# Edits to a minibinder against a Pseudoalteromonas DUF3718 protein

The target is a DUF3718 domain-containing protein from Pseudoalteromonas.

Target sequence: MKYLAVPLLLISLGTQSQESEAEVLDKYVEIQQHSFLAAHLDDKCKFLSSSDRLLLDQAIKALGDEITLHPLNKVKSLGNPFLSATMKERAELYHCDEGVETYVQSKIDIAKIILKHYQ

Starting minibinder: HVRIPRSELSDEEIENLAEALRENGGMSDEEIERFFADDEIVMALIIPEPADEQRFVFYDADGNPVLSGTLRFEPADPDDPSSPPSSASTEYDN

Backbone model:
């Protein structure tokens, strides 16, 4: 029983560490997708104040630079200009209603967290 | 079709796309050089009706499809397909 615990611990740590880096990148890419979509919805619907839009744009740039330079990104992300264009087309599927406004406004709190992380 | 000037891509973005062309598109270094020889990179987007998926297709200079994949979305309200997404992901074909 004592000898089985040591091999299982080493396997778990190695596997968990590798998945944790890839999982972090996957979360960053998902946040990037939401942030681009929110920006294009704001272009369409004008939900955000100028100051909130600036925060969103700054957060998009900071996150996009991090994802582009990430060592594991070689085949994970579409690339910033292509993803932005994709989300611009997707934004056309939504109406400028209260649900979409709430979605866009909620991304400002996320933007503040991103910018605080990158100072 | 979306047309992105190559000049709008950073060197790192070009290297990342080149790796996707190699790994997922099966392109040689020479084919990749030809892909980037044009001033613009061409990508088609295929958006079905309010759907959980969005397809993308990159084309080479001769108009051949060379790299494709899918973005997937889950609506925040499963009873309202037009609700904004709660989750989103991207996956290359093959």
């Amino acid at each position: 029983m004592k000898y089985l615990a040591v091999p299982l611990l080493l396997i778990s740590l190695g596997t968990q560490s590798q998945e944790s880096e890839a999982e972090v990148l996957d979360k960053y890419v998902e946040i990037q997708q939401h942030s681009f979509l929110a920006a294009h919805l704001d272009d369409k619907c004008k939900f955000l104040s100028s100051s909130d839009r600036l925060l969103l744009d700054q957060a998009i740039k900071a996150l996009g630079d991090e994802i582009t330079l990430h060592p594991l990104n070689k085949v994970k992300s579409l690339g910033n200009p292509f993803l932005s264009a994709t989300m611009k087309e997707r934004a056309e599927l939504y109406h400028c209603d209260e649900g979409v406004e709430t979605y866009v406004q909620s991304k400002i709190d996320i933007a503040k967290i991103i910018l605080k992380h990158y100072q | 079709h979306v047309r992105i000037p190559r000049s709008e891509l950073s060197d790192e973005e070009i290297e990342n796309l080149a790796e996707a062309l190699r790994e997922n598109g099966g392109m040689s270094d020479e084919e990749i050089e030809r892909f980037f020889a044009d001033d613009e990179i061409v990508m088609a987007l295929i958006i079905p009706e309010p759907a959980d998926e969005q397809r993308f297709v990159f084309y080479d200079a001769d108009g051949n499809p060379v790299l494709s994949g899918t973005l997937r979305f889950e609506p925040a309200d499963p009873d309202d397909p037009s609700s904004p997404p709660s989750s989103a992901s991207t996956e290359y074909d093959n």

All structures and binding effects described here are computed predictions, not laboratory measurements.

## The surface around target V75, L78 and F82

The first variant makes M43E and S86A in the starting design, the initial parent, and predicted affinity falls sharply. Binder M43 lies against target L78 and F82, whereas S86 only grazes the target. The variant cannot be placed reliably, but a charge facing these hydrophobic residues is a plausible cause.

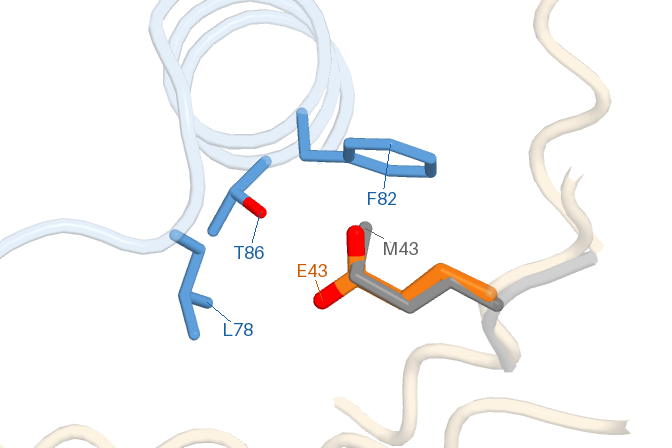
M43E beside target L78, F82 and T86, with the old side chain in gray, the new in orange and target residues in blue. In every panel, a dashed line is a polar contact in that particular model; only those that persist from model to model count as bonds in the text.

With I4V and M43I, the binder is less likely to bind, by the model. Valine keeps the contacts of I4 with target P81 and F82, while I43 retains target F82 but loses L78. The shorter, branched isoleucine may lack methionine's reach.

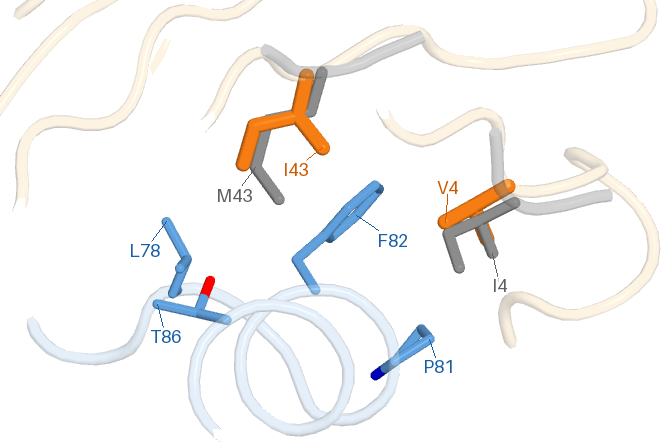
I4V and M43I with target L78, P81, F82 and T86.

A20L and N24H raise predicted affinity, and this variant becomes the parent. Binder L20 only skims target V75, K76 and S77, and H24 makes no lasting contact where asparagine brushed V75. Binder E13 also loses a hydrogen bond to the target N80 backbone. These contacts do not explain the gain.

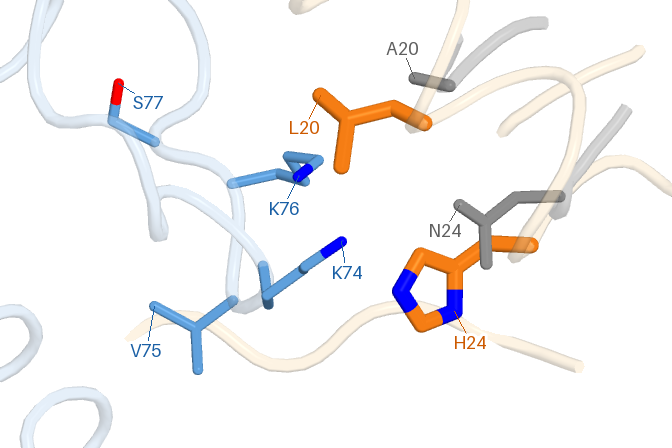
A20L and N24H near target K74, V75, K76 and S77.

Combining I41P with F58L lowers predicted affinity steeply. Proline gives up the contact of I41 with target F82, and L58 reaches F82 but no longer target L78. Binder L17 also leaves F82. Thinner hydrophobic coverage could account for the loss, as could proline distorting its strand.

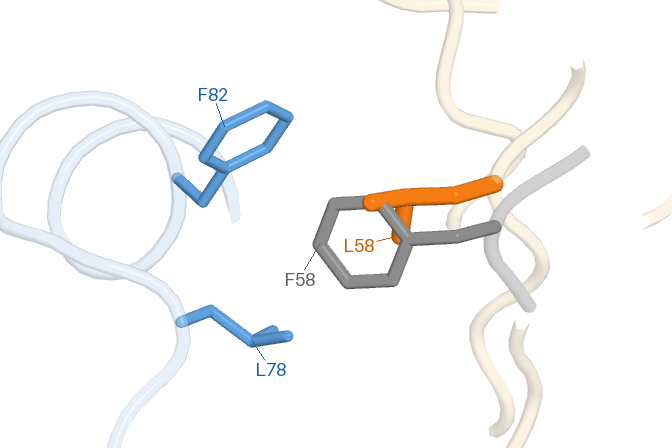
F58L with target L78 and F82.

The variant bearing A51L and F58W is much less likely to bind, by the model. Binder L51 keeps its backbone hydrogen bond to target R90 and adds contact with L93, while W58 still meets target L78 and F82. The contacts show no clear defect, although tryptophan may be too bulky here.

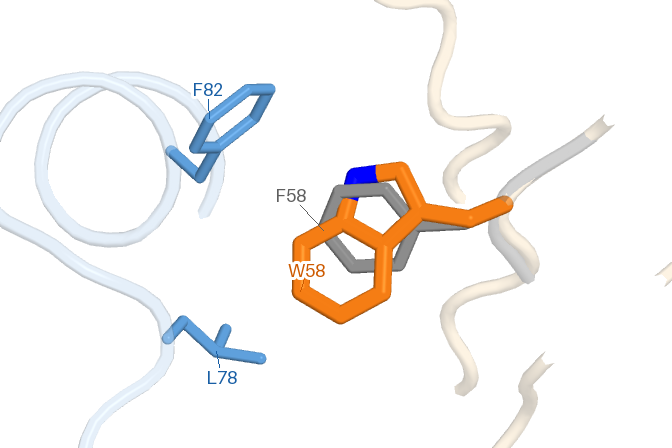
F58W with target L78 and F82.

## The binder's sheet and its flanking contacts

When A51L is paired with A88I, predicted affinity rises, and both edits pass into the parent. Binder I88 preserves the backbone hydrogen bond to target E30 and the contact with Q33, and extends to target H34 and M87. Binder L51 simply keeps its bond to target R90. Isoleucine probably fills space that alanine leaves open, though its effect is not isolated. The result also points to F58W as the previous variant's liability.

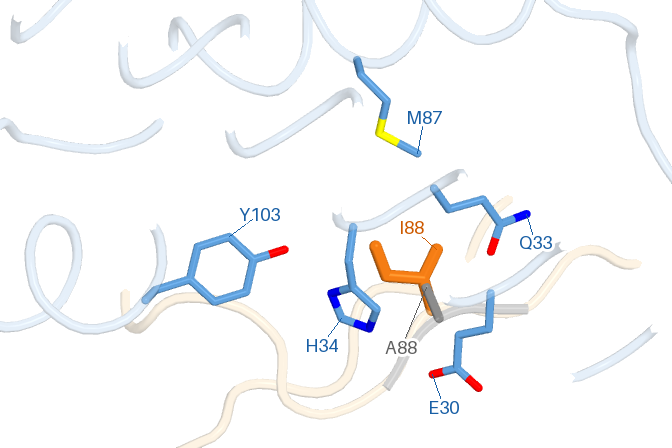
A88I among target E30, Q33, H34, M87 and Y103.

L20Q and S87H leave predicted affinity about level, so the parent stands. Glutamine, like the parent's leucine, rests against target V75, and it adds a hydrogen bond to the S77 backbone. Binder H87 bonds to target E30. Such polar contacts may do little more than replace bonds to water.

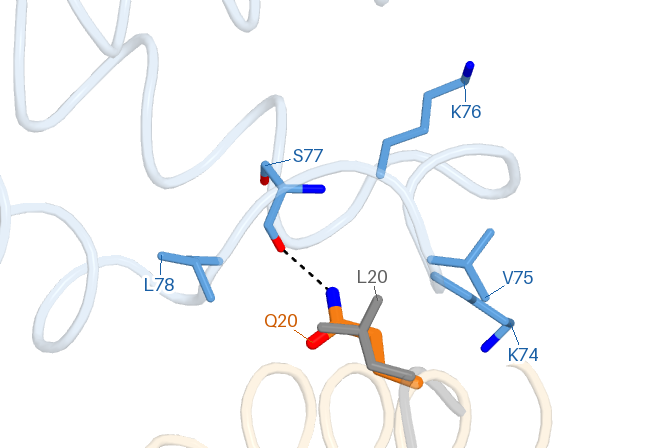
L20Q alongside target residues K74 to L78.

After I47Y and Y92L, the binder is about as likely to bind, by the model, and neither edit is kept. Position 47 loses its contact with target L93, and position 92 trades target L78 for a glancing approach to V75. The original side chains therefore appear dispensable.

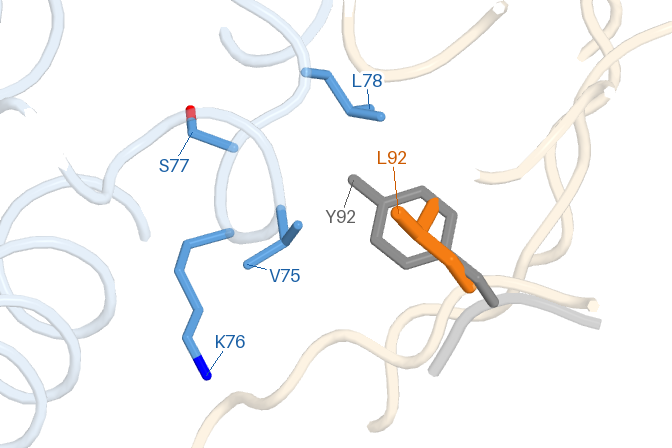
Y92L with target V75, K76, S77 and L78.

Predicted affinity drops far below the parent's with E19A and F58E. In the parent, binder E19 lies against target K74, and F58 covers target L78 and F82. The model finds no dependable arrangement for the variant. Replacing an aromatic ring with a carboxylate at a hydrophobic patch is the likelier cause, but E19A may contribute.

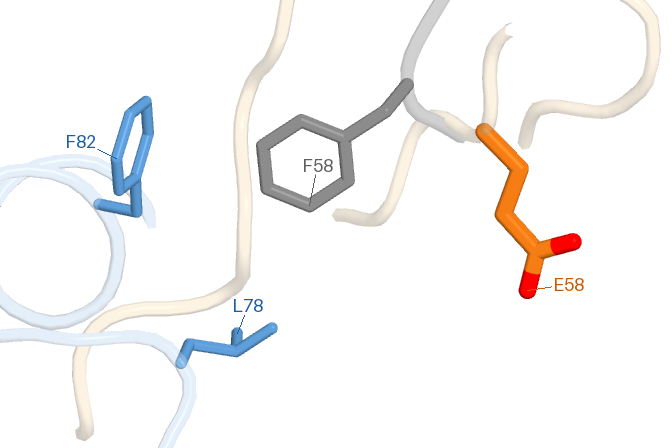
F58E laid onto the parent's pose, with target L78 and F82.

L20N together with I41W makes binding far less likely, by the model. Asparagine contacts target V75 and the S77 backbone just as the tolerated glutamine did, which directs suspicion to I41W. Despite its size, tryptophan makes only marginal contact with target F82. Binder L17 also loses F82, and I88 loses target M87, suggesting a disturbed fit.

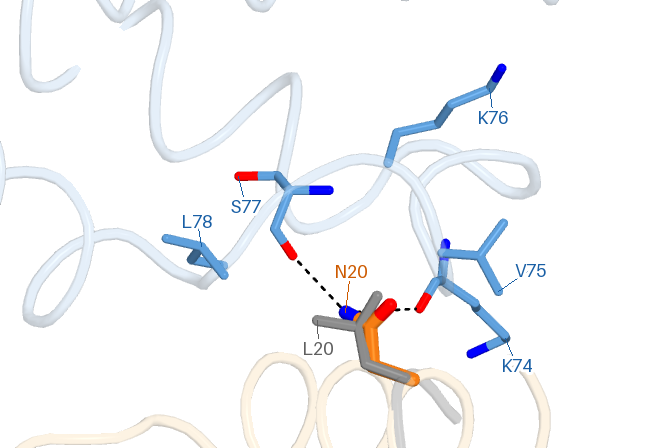
L20N alongside target residues K74 to L78.

## The target helices bearing H34, R90 and Y103

For L51Y with P85W, predicted affinity falls. Binder Y51 retains the backbone bond to target R90 and reaches L93. Binder P85 nestles among target H34, L37, Y94 and Y103, whereas tryptophan merely brushes H34 and Y103, and neighboring binder P84 loses target G99 and V100. The compact proline ring seems to suit this site better than a large aromatic.

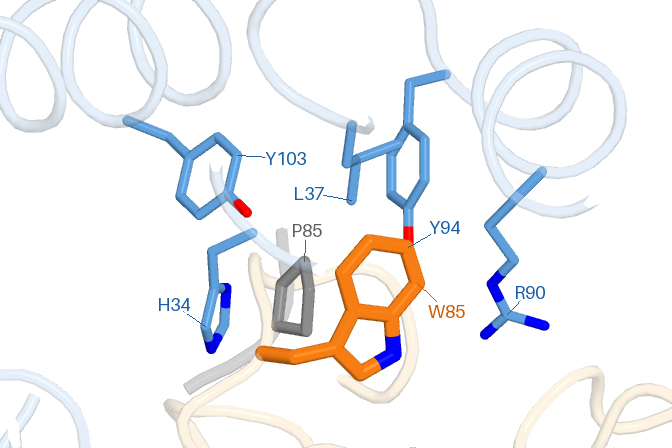
P85W with target H34, L37, R90, Y94 and Y103.

S87D and the reversion I88A produce a large fall in predicted affinity. Aspartate puts a negative charge near target E30, which serine only grazed, and alanine gives up target H34 and M87. Charge repulsion and lost packing probably both count, but they cannot be separated here.

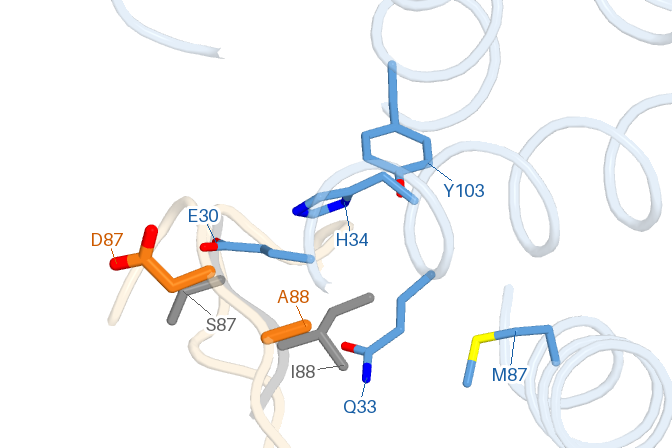
I88A and S87D with target E30, Q33, H34, M87 and Y103.

With I47V and Y92M, predicted affinity hardly moves, and the parent is retained. Valine loses the contact of I47 with target L93, and methionine only skims target L78, where tyrosine lay firmly. Again, these binder positions seem to contribute little.

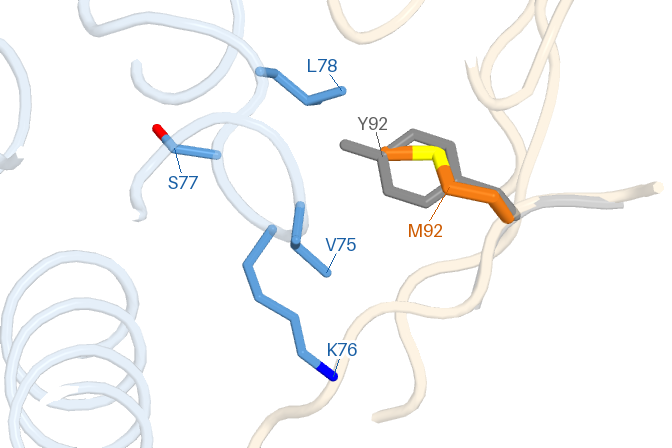
Y92M with target V75, K76, S77 and L78.

The I46E and S82R variant is more likely to bind, by the model, and takes over as the parent. Serine made only faint contact with target Y94, but the longer arginine hydrogen-bonds to the target L93 backbone. Binder E46 just reaches target E89, where isoleucine had no stable contact. Nearby, binder I47 gains target E89 and R90, and Q54 settles against target T86. Either edit could help seat the binder along this helix.

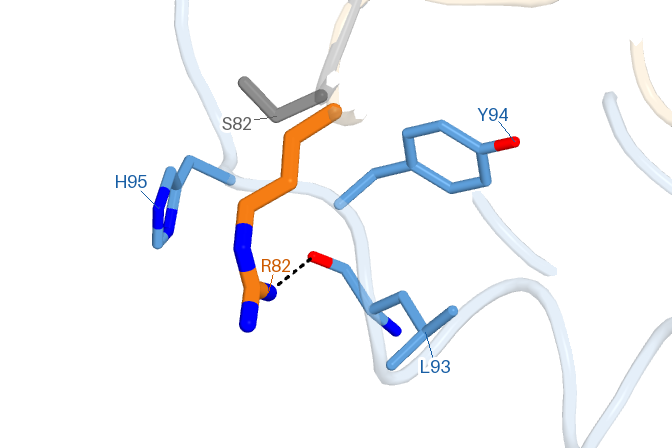
S82R with target L93, Y94 and H95.

I47H plus F73Y gives essentially unchanged predicted affinity and is not carried forward. Histidine keeps target E89 and R90 and adds L93, while tyrosine lies against target M87 and R90 as phenylalanine does. The ring at position 73 appears sufficient, with no evident benefit from the hydroxyl.

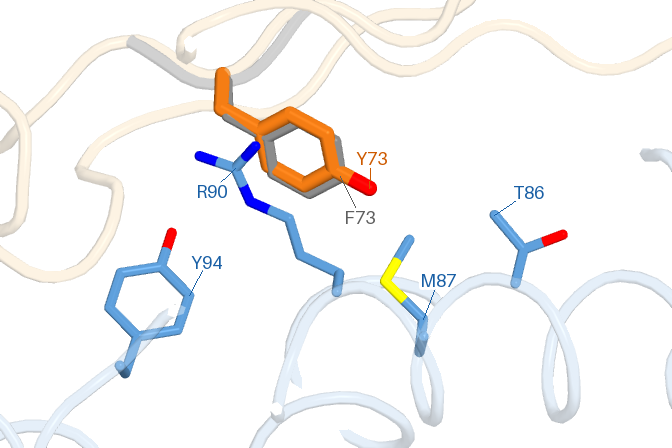
F73Y with target T86, M87, R90 and Y94.

Introducing N16M and P84D cuts predicted affinity heavily. Methionine touches target T68 but cannot reproduce asparagine's hydrogen bond to its backbone. Aspartate keeps target Y103 while losing G99 and V100, and binder I47 and Q54 lose interactions too. Both the missing bond and a charge on a largely nonpolar surface could be responsible.

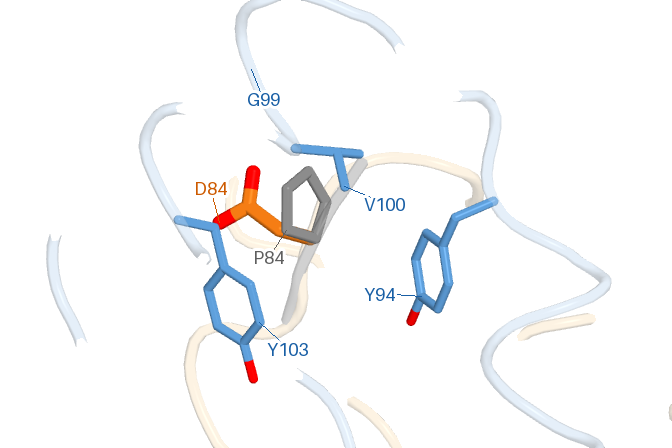
P84D with target Y94, G99, V100 and Y103.

By the model, P84I with I88A is far less likely to bind. Binder I84 meets target Y94, V100 and Y103, but adjacent P85 loses target H34 and Y103. Binder A88 keeps only slight contact with target E30 and Q33, without the backbone hydrogen bond. Proline may shape this loop in a way isoleucine cannot, although the reversion could itself explain much of the loss.

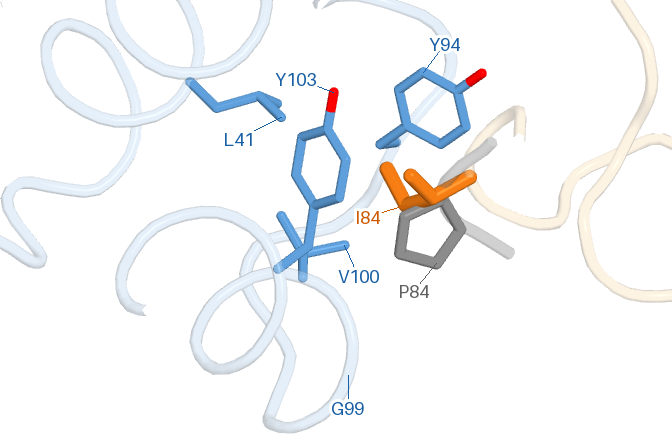
P84I with target L41, Y94, G99, V100 and Y103.

## Strands facing target Q33, L78 and T86

Predicted affinity holds steady with S87N and T90L, and the parent is kept. Asparagine, like serine, stays at the fringe of target E30 and H34. Leucine exchanges threonine's hydrogen bond to target Q33 for contact with target L78, which binder Y92 loses. These changes may offset one another.

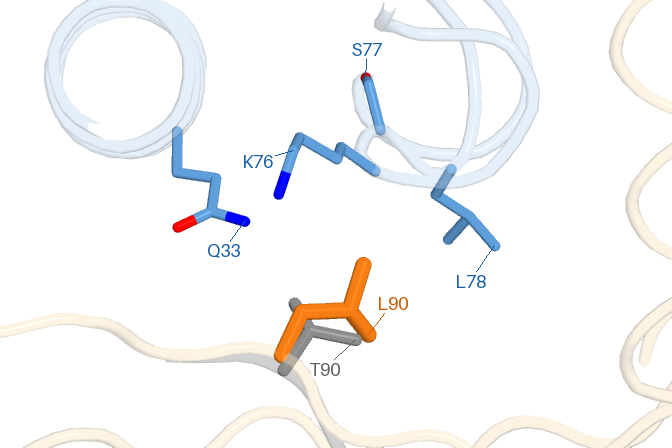
T90L with target Q33, K76, S77 and L78.

M43E with R82N sends predicted affinity down sharply. Glutamate stays against target F82 and gains a hydrogen bond to T86, while asparagine loses arginine's bond to the target L93 backbone. The packing that binder I47 and Q54 gained alongside R82 also disappears. Both variants containing M43E fare badly, suggesting that a new hydrogen bond does not repay placing a charge here, though neither isolates the edit.

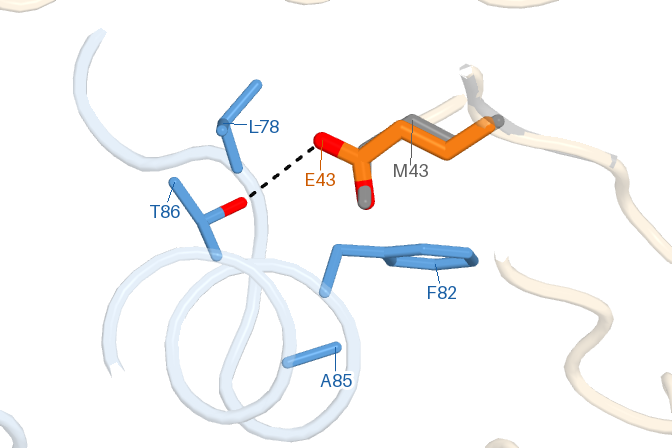
M43E with target L78, F82, A85 and T86.

## The whole interface

The best design carries A20L, N24H, I46E, A51L, S82R and A88I. Its predicted affinity is far above that of the starting design, and its interface is modelled with confidence.

Final minibinder: HVRIPRSELSDEEIENLAELLREHGGMSDEEIERFFADDEIVMALEIPEPLDEQRFVFYDADGNPVLSGTLRFEPADPDDPRSPPSSISTEYDN

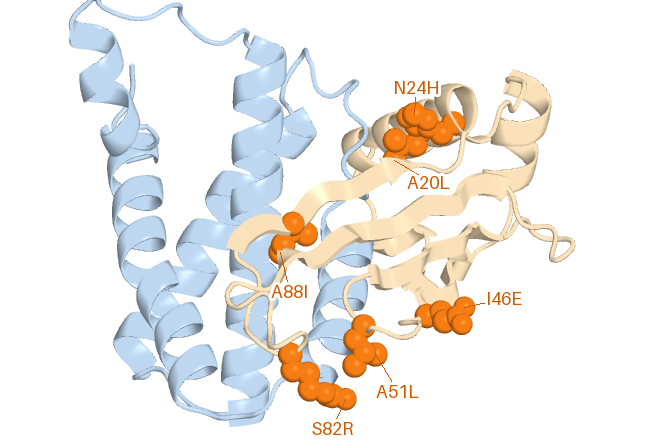
The final complex, with the target in pale blue, the binder in pale orange and side chains that differ from the start as orange spheres.

Because the edits come in pairs, preferences at single positions are inferences. The predictions favor well-fitted hydrophobic side chains over target L78 and F82, namely binder I41, M43 and F58. They also favor prolines at binder 84 and 85 near target Y103, and isoleucine at 88 against target H34 and M87. Polar side chains that reach the target backbone appear useful in the case of binder R82, at target L93, and possibly binder N16, at target T68.

Binder positions 47 and 92 tolerate varied side chains, and 73 and 90 accept the replacements tried. The predictions disfavor acidic residues at binder 43, 58 and 84, or at 87 beside target E30. They also argue against tryptophan at 41, 58 or 85, proline at 41, and smaller side chains at 58 or 88.